An arginine projecting from a β-strand was the most distinctive residue of this site on a bacterial HicA family toxin, from a type II toxin-antitoxin system. The binder was an antibody Fv. All structures and binding outcomes here are computational predictions, computed by a model rather than measured.

Target sequence: MNPRKETIRLLEAHGFLLARHGGNHDIYFHPETRLTIPVKRHDFDEDDMRYILKEAKIDKNQMGKRKGKK

Starting Fv: VH: QVKLVESGGGVVQPGRSLRLSCEASGFTSSDDYMHWVRQAPGKGLEWVAVINTRNGEIYYADSVKGRFTISRDNSKNTVFMQMDSLRAEDTAVYYCHRMTDEGDDTFLYWGQGTLVTVSS VL: DIQMTQSPSTLSASVGDRVTITCRASQFIIDDLAWYQQKPGKAPKLLIYKADSLESGVPSRFSGSGSETHFTLTISSLQPDDVATYYCQEYLSLLWTFGQGTKVEIK

Predicted structure:
């Protein structure tokens, strides 16, 4: 799993839009909640992912960890 | 030579309308945000609205939402703000303020301001 | 929305004094912070961008520092020409927020 790619996927799935490119961060913005989330471009790990999803108020269960039923 | 020029200010009675313009020149960036910022007499700076001049996304401050409308004419490098149902508390100098992103840099530009006075 | 809390509201100092103004953000804004000087009847003038970068033509007695949520503007030796109101601004978000201003006076 690429933590940065998954974080961006979850942000976009929850209505965040890429608003602009900052220096070392991409800036995501949610039009309804008005939350602003900076996402760094480099040295992004799972701790960064957990922090961002918490700040964005996204449920941990959507971090790609699903058990299939059968 | 980057330049922003605001126009359209004046004196109007409450309930009337005005249309402000911000004409930009000297910009070479295609991915810009234009903001309106206002300052009431003796008060601080208050953000009013933003438009992304490339994709047309628009956001308003709660104090003006439903009364003010931003629009653009990219062929003239101009952004407009239609101000309807004006109130005394809208009296302010209105600045256009432009942000551009170029690589890792962000540039901040101000116009000179245009005065709007709403009084009986 | 990001909240910008500026302090003090008014500052009175003597010529030659070191003056420090602070600005705190309600969330991480990296270093996307600007400082402005405004004199009565004039448009705001940019002093500092990116928290610590001095705008061209601004006297070197002005400096900015800080990152993340805590920022300062410092005037190393206050001059009469520095009597003005100073504002911080975050520009991380699209919904810009300004500090409420600090009026600097000579006593």
């Amino acid at each position: 799993m690429n933590p940065r790619k998954e974080t961006i996927r979850l942000l976009e799935a929850h209505g965040f839009l890429l608003a602009r490119h900052g220096g070392n961060h991409d800036i995501y913005f949610h039009p309804e909640t008005r939350l602003t989330i900076p996402v760094k471009r480099h040295d992004f790990d799972e701790d960064d992912m957990r922090y961002i999803l918490k700040e964005a108020k996204i449920d941990k269960n959507q971090m790609g960890k699903r058990k299939g039923k059968k | 030579q980057v330049k922003l020029v605001e126009s359209g200010g004046g004196v109007v009675q409450p309930g009337r309308s005005l249309r402000l313009s911000c004409e930009a020149s000297g910009f070479t960036s295609s991915d810009d945000y234009m903001h309106w910022v206002r300052q009431a007499p003796g008060k601080g700076l208050e953000w009013v609205a933003v438009i992304n001049t490339r994709n047309g996304e628009i956001y308003y401050a709660d104090s003006v939402k439903g009364r003010f409308t931003i629009s653009r004419d990219n062929s003239k490098n101009t952004v407009f703000m239609q101000m309807d149902s004006l109130r005394a508390e809208d009296t302010a100098v209105y600045y256009c303020h432009r942000m551009t992103d170029e690589g890792d840099d962000t540039f901040l530009y101000w116009g000179q301001g245009t005065l709007v006075t709403v009084s009986s | 929305d990001i909240q910008m809390t500026q302090s003090p509201s008014t500052l009175s100092a003597s010529v030659g004094d070191r003056v420090t103004i602070t600005c705190r953000a309600s969330q991480f804004i990296i270093d996307d912070l600007a400082w402005y000087q405004q004199k009565p009847g004039k448009a705001p003038k940019l002093l500092i961008y990116k928290a610590d970068s001095l705008e061209s033509g601004v006297p070197s007695r002005f400096s900015g520092s800080g990152s993340e949520t805590h920022f300062t503007l410092t005037i190393s030796s206050l001059q009469p020409d520095d009597v003005a109101t100073y504002y911080c601004q975050e520009y991380l978000s699209l919904l810009w927020t300004f500090g409420q201003g600090t009026k600097v006076e000579i006593k």

Numbering is sequential along each chain. Binder residues are marked HC (heavy chain) or LC (light chain), and unmarked residues are the target's. At the start, Arg20 formed salt bridges with HC Asp101 and LC Asp32, and hydrogen bonds with the backbone of LC Tyr91 and LC Leu92. Each mutant was made from, and compared with, the baseline, the best design up to that point.

## Mutant 1

Changing LC tryptophan 96 to threonine left the design about as likely to bind, by the model. Neither side chain at this CDR-L3 position touched the target steadily. Elsewhere, HC Asp104 settled against Gly23 and HC Tyr59 left Pro31. The change was not kept.

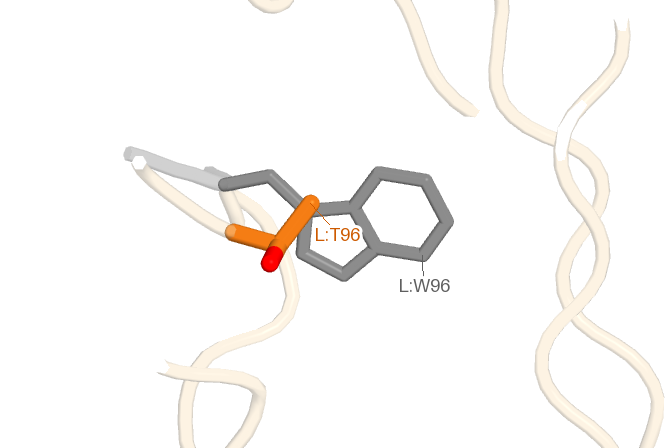
LC tryptophan 96 to threonine, with the old side chain gray and the new one orange; target residues, blue in the close-ups, are too distant to appear here. Dashes in these pictures mark polar contacts in a single prediction; only those that persist from model to model count as bonds in the text.

## Mutant 2

With HC tyrosine 59 to leucine, LC isoleucine 30 to tyrosine and LC leucine 92 to phenylalanine, the model rated binding less likely. HC Leu59 still met Phe29 and Pro31, while LC Tyr30 reached Pro38, which LC Phe28 released. LC Phe92 lost the leucine's contact with Ile27 and its backbone hydrogen bond to Arg20. The ring may have fitted poorly there, though no change was tested alone.

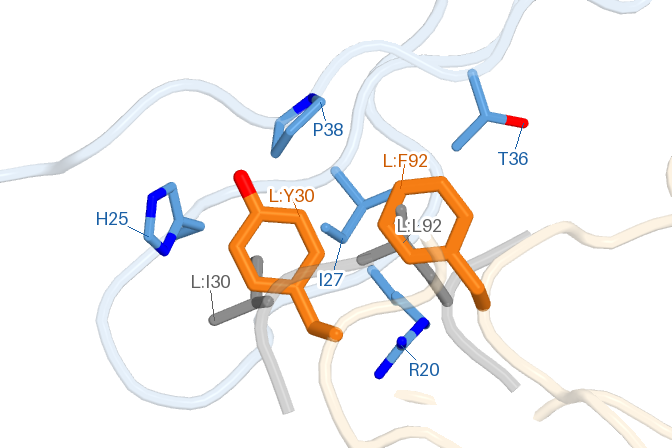
LC leucine 92 to phenylalanine and LC isoleucine 30 to tyrosine, with Arg20, His25, Ile27, Thr36 and Pro38.

## Mutant 3

HC aspartate 104 to asparagine, LC leucine 92 to lysine and LC serine 93 to threonine made binding far less likely, by the model. The Fv could not be placed reliably. LC Leu92 in CDR-L3 had rested against Ile27, Thr36 and Pro38, so a positive charge on that largely nonpolar patch, beside Arg20, was a plausible culprit.

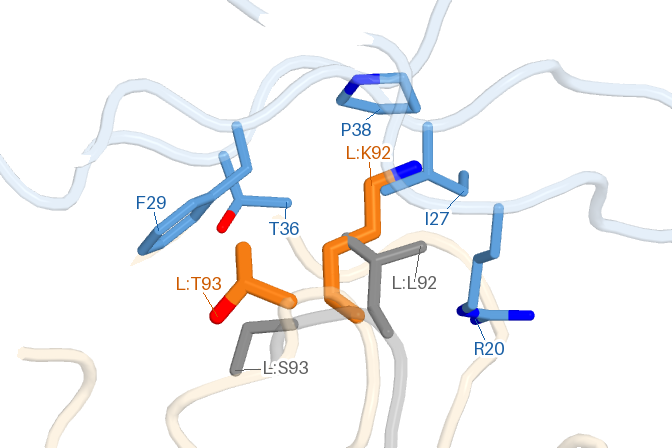
LC leucine 92 to lysine and LC serine 93 to threonine, overlaid on the earlier pose, with Arg20, Ile27, Thr36 and Pro38.

## Mutant 4

LC phenylalanine 28 to proline, LC isoleucine 30 to alanine and LC serine 93 to alanine gave a design predicted to be less likely to bind. In CDR-L1, LC Pro28 gave up Pro38 and only grazed Tyr51, and LC Ala30 hardly reached His25. LC Ala93 still met Thr36. The smaller CDR-L1 side chains probably left this edge of the site underfilled.

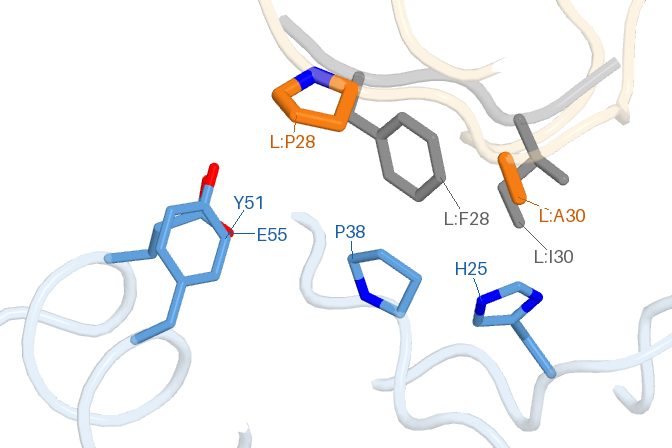
LC phenylalanine 28 to proline and LC isoleucine 30 to alanine, with His25, Pro38, Tyr51 and Glu55.

## Mutant 5

After HC aspartate 31 to glutamate, HC isoleucine 58 to threonine and LC leucine 94 to isoleucine, the Fv was more likely to bind, by the model. Neither HC position contacted the target steadily. LC Ile94 lay against Phe29, whereas the leucine had met Ala19. HC Tyr33 also leaned on Ala19 and the HC Tyr60 backbone hydrogen-bonded to Arg34, though LC Phe28 left Pro38. The Fv may have sat better on the strands, but no single change could be credited. This became the baseline.

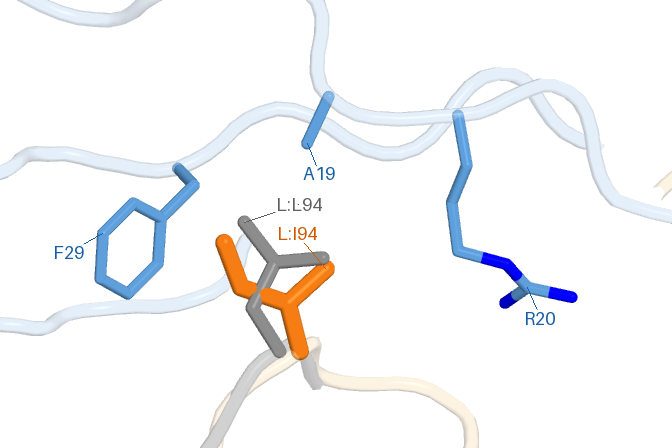
LC leucine 94 to isoleucine, with Ala19, Arg20 and Phe29.

## Mutant 6

HC glutamate 57 to tyrosine, HC aspartate 104 to tryptophan and LC tyrosine 91 to phenylalanine left the modelled likelihood of binding much the same. In CDR-H3, HC Trp104 traded a salt bridge with Arg41 for contact with Gly23 and Asn24, perhaps an even exchange. LC Phe91 kept the backbone hydrogen bond to Arg20, which needs no hydroxyl, and HC Tyr57 found no steady partner. The baseline stood.

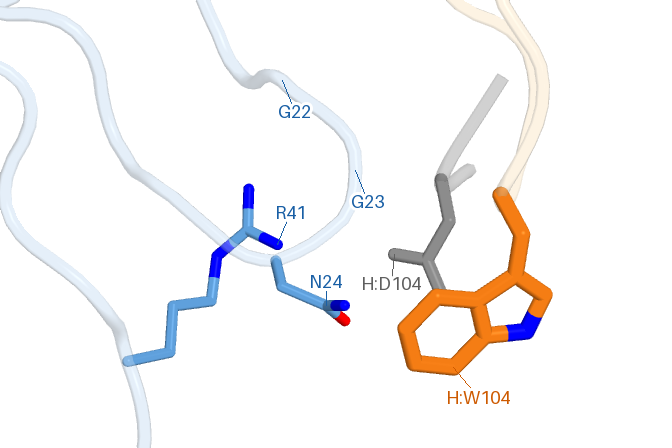
HC aspartate 104 to tryptophan, with Gly22, Gly23, Asn24 and Arg41.

## Mutant 7

HC glutamate 57 to aspartate made the Fv neither clearly more nor less likely to bind, by the model, and was not kept. The glutamate in CDR-H2 had only brushed Leu17, so the shorter acid apparently had little to lose.

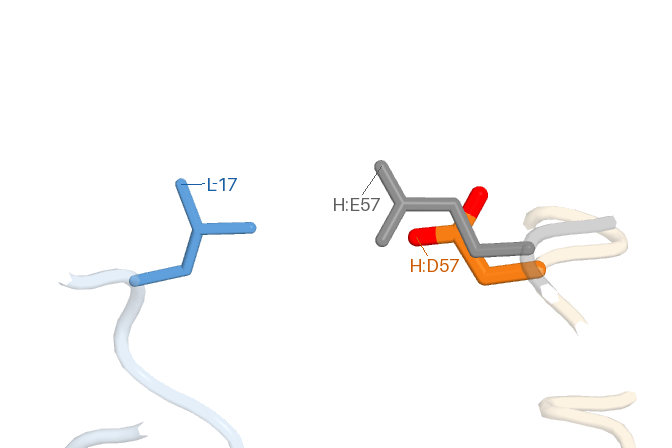
HC glutamate 57 to aspartate, with Leu17.

## Mutant 8

The model judged the Fv with LC isoleucine 94 to phenylalanine less likely to bind. The ring kept Phe29 and added Ala19, and LC Phe28 regained Pro38. These contacts did not explain the decline, though the ring may have been too bulky.

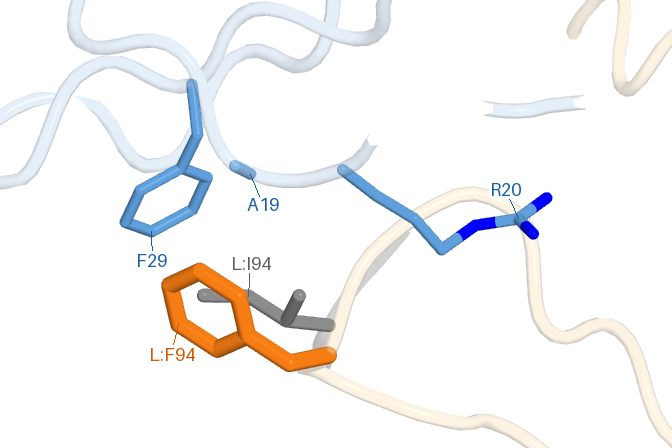
LC isoleucine 94 to phenylalanine, with Ala19, Arg20 and Phe29.

## Mutant 9

LC tryptophan 96 to threonine, now on the mutant 5 baseline, made the design more likely to bind, by the model. The position still had no steady target contact, but nearby LC Ile94 came to rest against Arg20. Removing the large ring may have let CDR-L3 settle in a way that helped with isoleucine at LC 94, but not with the leucine of mutant 1. This became the baseline.

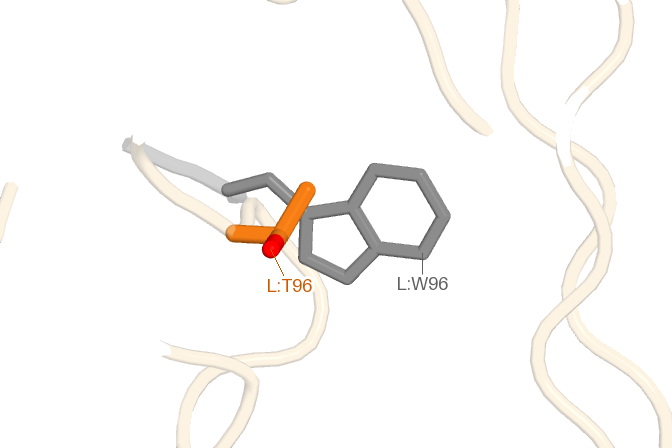
LC tryptophan 96 to threonine, with no target residue near enough to draw.

## Mutant 10

Combining HC aspartate 104 to tyrosine, LC lysine 50 to threonine and LC isoleucine 94 to tyrosine produced an Fv far less likely to bind, by the model. No dependable pose emerged. HC Asp104 had paired with Arg41, LC Lys50 had skimmed Gly23, and LC Ile94 had nestled among Ala19, Arg20 and Phe29. Given mutants 6 and 8, the ring at LC 94 was the likeliest suspect.

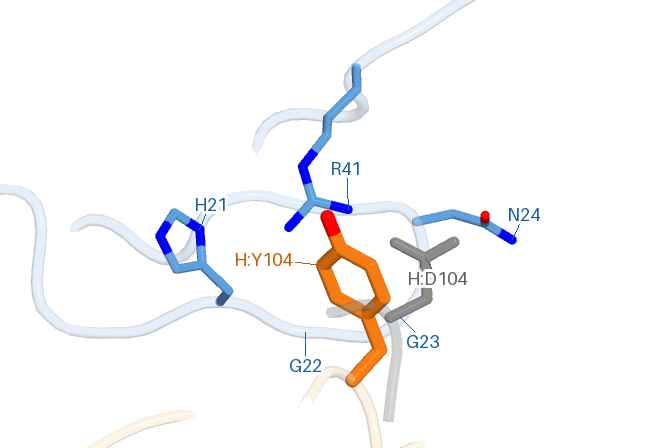
HC aspartate 104 to tyrosine, with His21, Gly22, Gly23, Asn24 and Arg41.

## Mutant 11

HC tyrosine 59 to glutamate left the design far less likely to bind in the model. The glutamate in CDR-H2 kept Phe29 and gained a salt bridge with Arg34, but lost Pro31. HC Asp104 also parted from Arg41, and LC Ile94 from Ala19. An ion pair apparently could not replace a ring covering nonpolar surface.

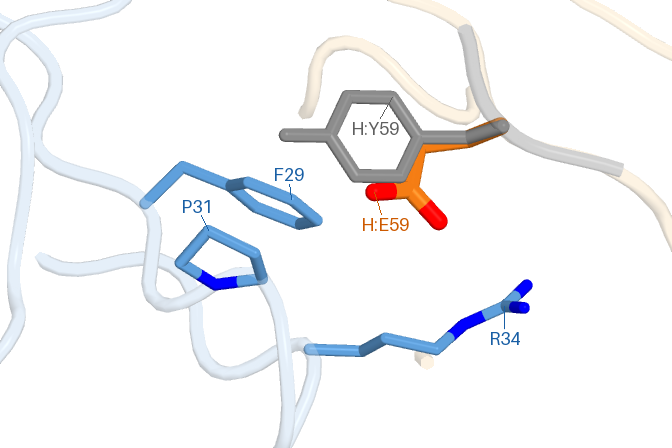
HC tyrosine 59 to glutamate, with Phe29, Pro31 and Arg34.

## Mutant 12

With HC glycine 103 to glutamate, LC isoleucine 30 to tyrosine and LC leucine 95 to tyrosine, predicted binding became far less likely. LC Tyr30 kept His25 and Pro38, but LC Tyr95 lost Arg34 and retained only Phe29. HC Glu103 merely grazed Gly23, which HC Asp104 left. Either the ring at LC 95 or the loss of a flexible CDR-H3 glycine could have contributed.

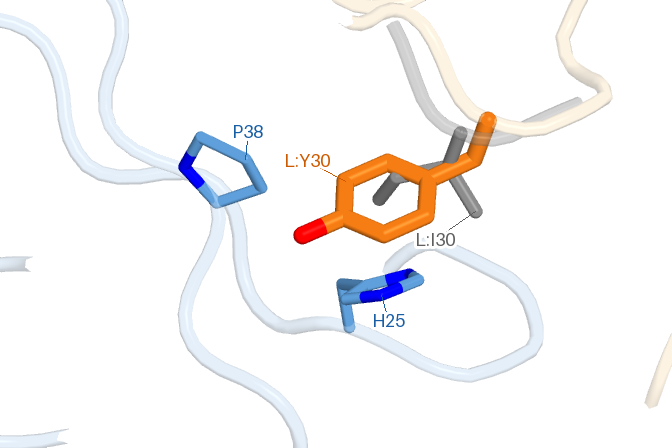
LC isoleucine 30 to tyrosine, with His25 and Pro38.

## Mutant 13

HC asparagine 55 to serine, HC methionine 99 to glutamine and LC isoleucine 30 to valine yielded a design more likely to bind, by the model. LC Val30 held His25 and Pro38 as the isoleucine had. HC Gln99 only brushed Arg20, where the methionine had pressed against it, and HC 55 remained without a steady partner. The contacts did not account for the gain. This became the baseline.

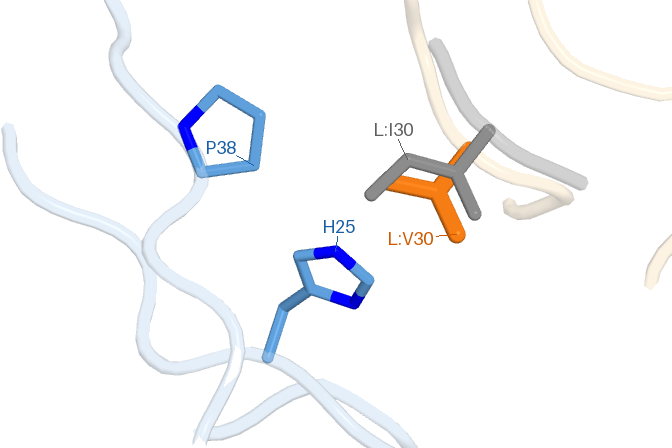
LC isoleucine 30 to valine, with His25 and Pro38.

## Mutant 14

The model found binding far less likely after HC glycine 103 to aspartate, LC leucine 92 to tryptophan and LC leucine 95 to aspartate. It gave no trustworthy pose. Tryptophan may have crowded the patch at Ile27, Thr36 and Pro38, while aspartate would have put a charge against Phe29.

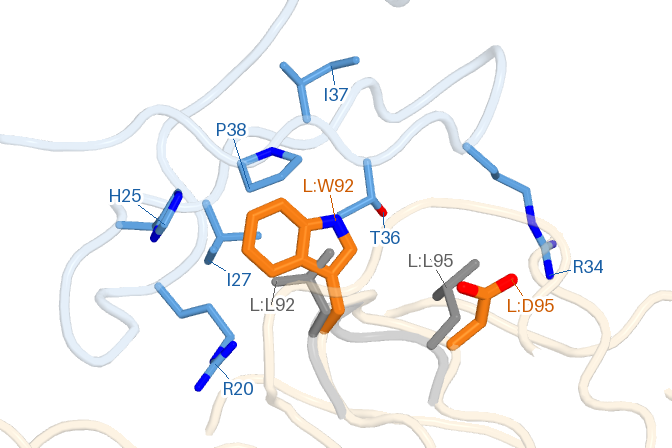
LC leucine 92 to tryptophan and LC leucine 95 to aspartate, overlaid on the earlier pose, with Arg20, Ile27, Arg34, Thr36 and Pro38.

## Mutant 15

HC tyrosine 33 to phenylalanine, LC aspartate 32 to valine and LC leucine 95 to lysine made the Fv far less likely to bind, by the model. Its placement was uncertain. The changes removed the hydroxyl that presumably bonded to the Ala19 backbone, took an acid from Arg20, and would have set a positive charge near Arg34. Any of these could have hurt.

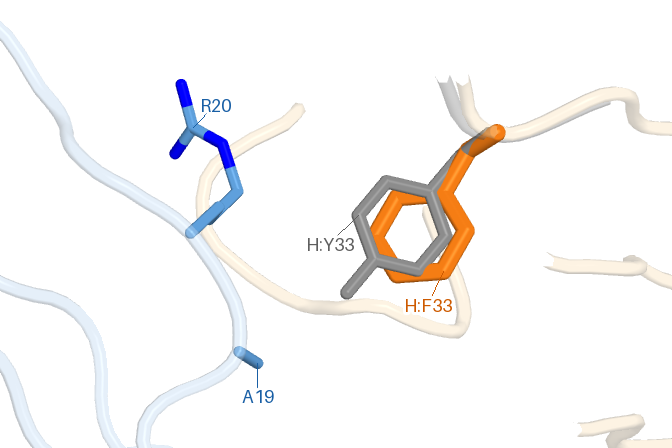
HC tyrosine 33 to phenylalanine, overlaid on the earlier pose, with Ala19 and Arg20.

## What the target wanted

Mutant 13 was the best design, carrying the changes of mutants 5, 9 and 13. By the model it was far more likely to bind than the starting Fv, and its interface was predicted with confidence.

Final Fv: VH: QVKLVESGGGVVQPGRSLRLSCEASGFTSSEDYMHWVRQAPGKGLEWVAVINTRSGETYYADSVKGRFTISRDNSKNTVFMQMDSLRAEDTAVYYCHRQTDEGDDTFLYWGQGTLVTVSS VL: DIQMTQSPSTLSASVGDRVTITCRASQFIVDDLAWYQQKPGKAPKLLIYKADSLESGVPSRFSGSGSETHFTLTISSLQPDDVATYYCQEYLSILTTFGQGTKVEIK

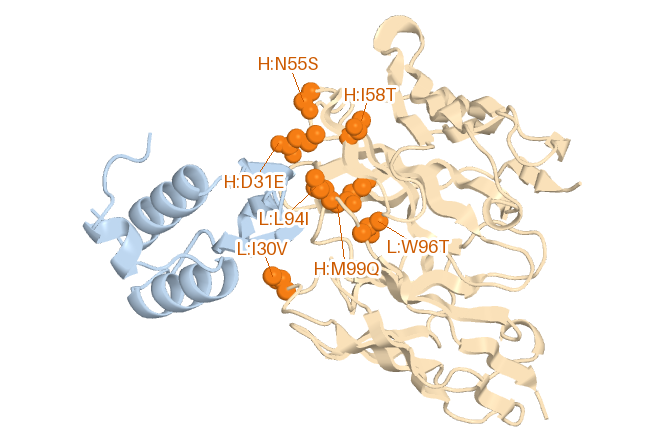
The final complex, with the target pale blue, the binder pale orange and side chains that differ from the start as orange spheres.

The predictions favored surrounding Arg20 with the acids HC Asp101 and LC Asp32, and with hydrogen bonds from HC Thr106 and the backbone of LC Tyr91 and LC Leu92. HC Tyr33 bonded to the Ala19 backbone, LC Gln27 and LC Ser93 to Thr36, and LC Asp1 paired with Arg34.

On the strands, they favored medium aliphatic side chains: LC Leu92 over Ile27, Thr36 and Pro38, LC Ile94 and LC Leu95 at Phe29, and LC Val30 at His25 and Pro38. Tyrosine suited HC 59, over Phe29 and Pro31, and threonine suited LC 96 in the background that included LC Ile94. HC 57 and HC 104 appeared more tolerant.

The clearest things to avoid were glutamate at HC 59 and phenylalanine at LC 94, each tested alone. Rings or charges at LC 92 and LC 95, acids at HC 103 and a pared-down CDR-L1 also accompanied poorer predictions, though always alongside other changes.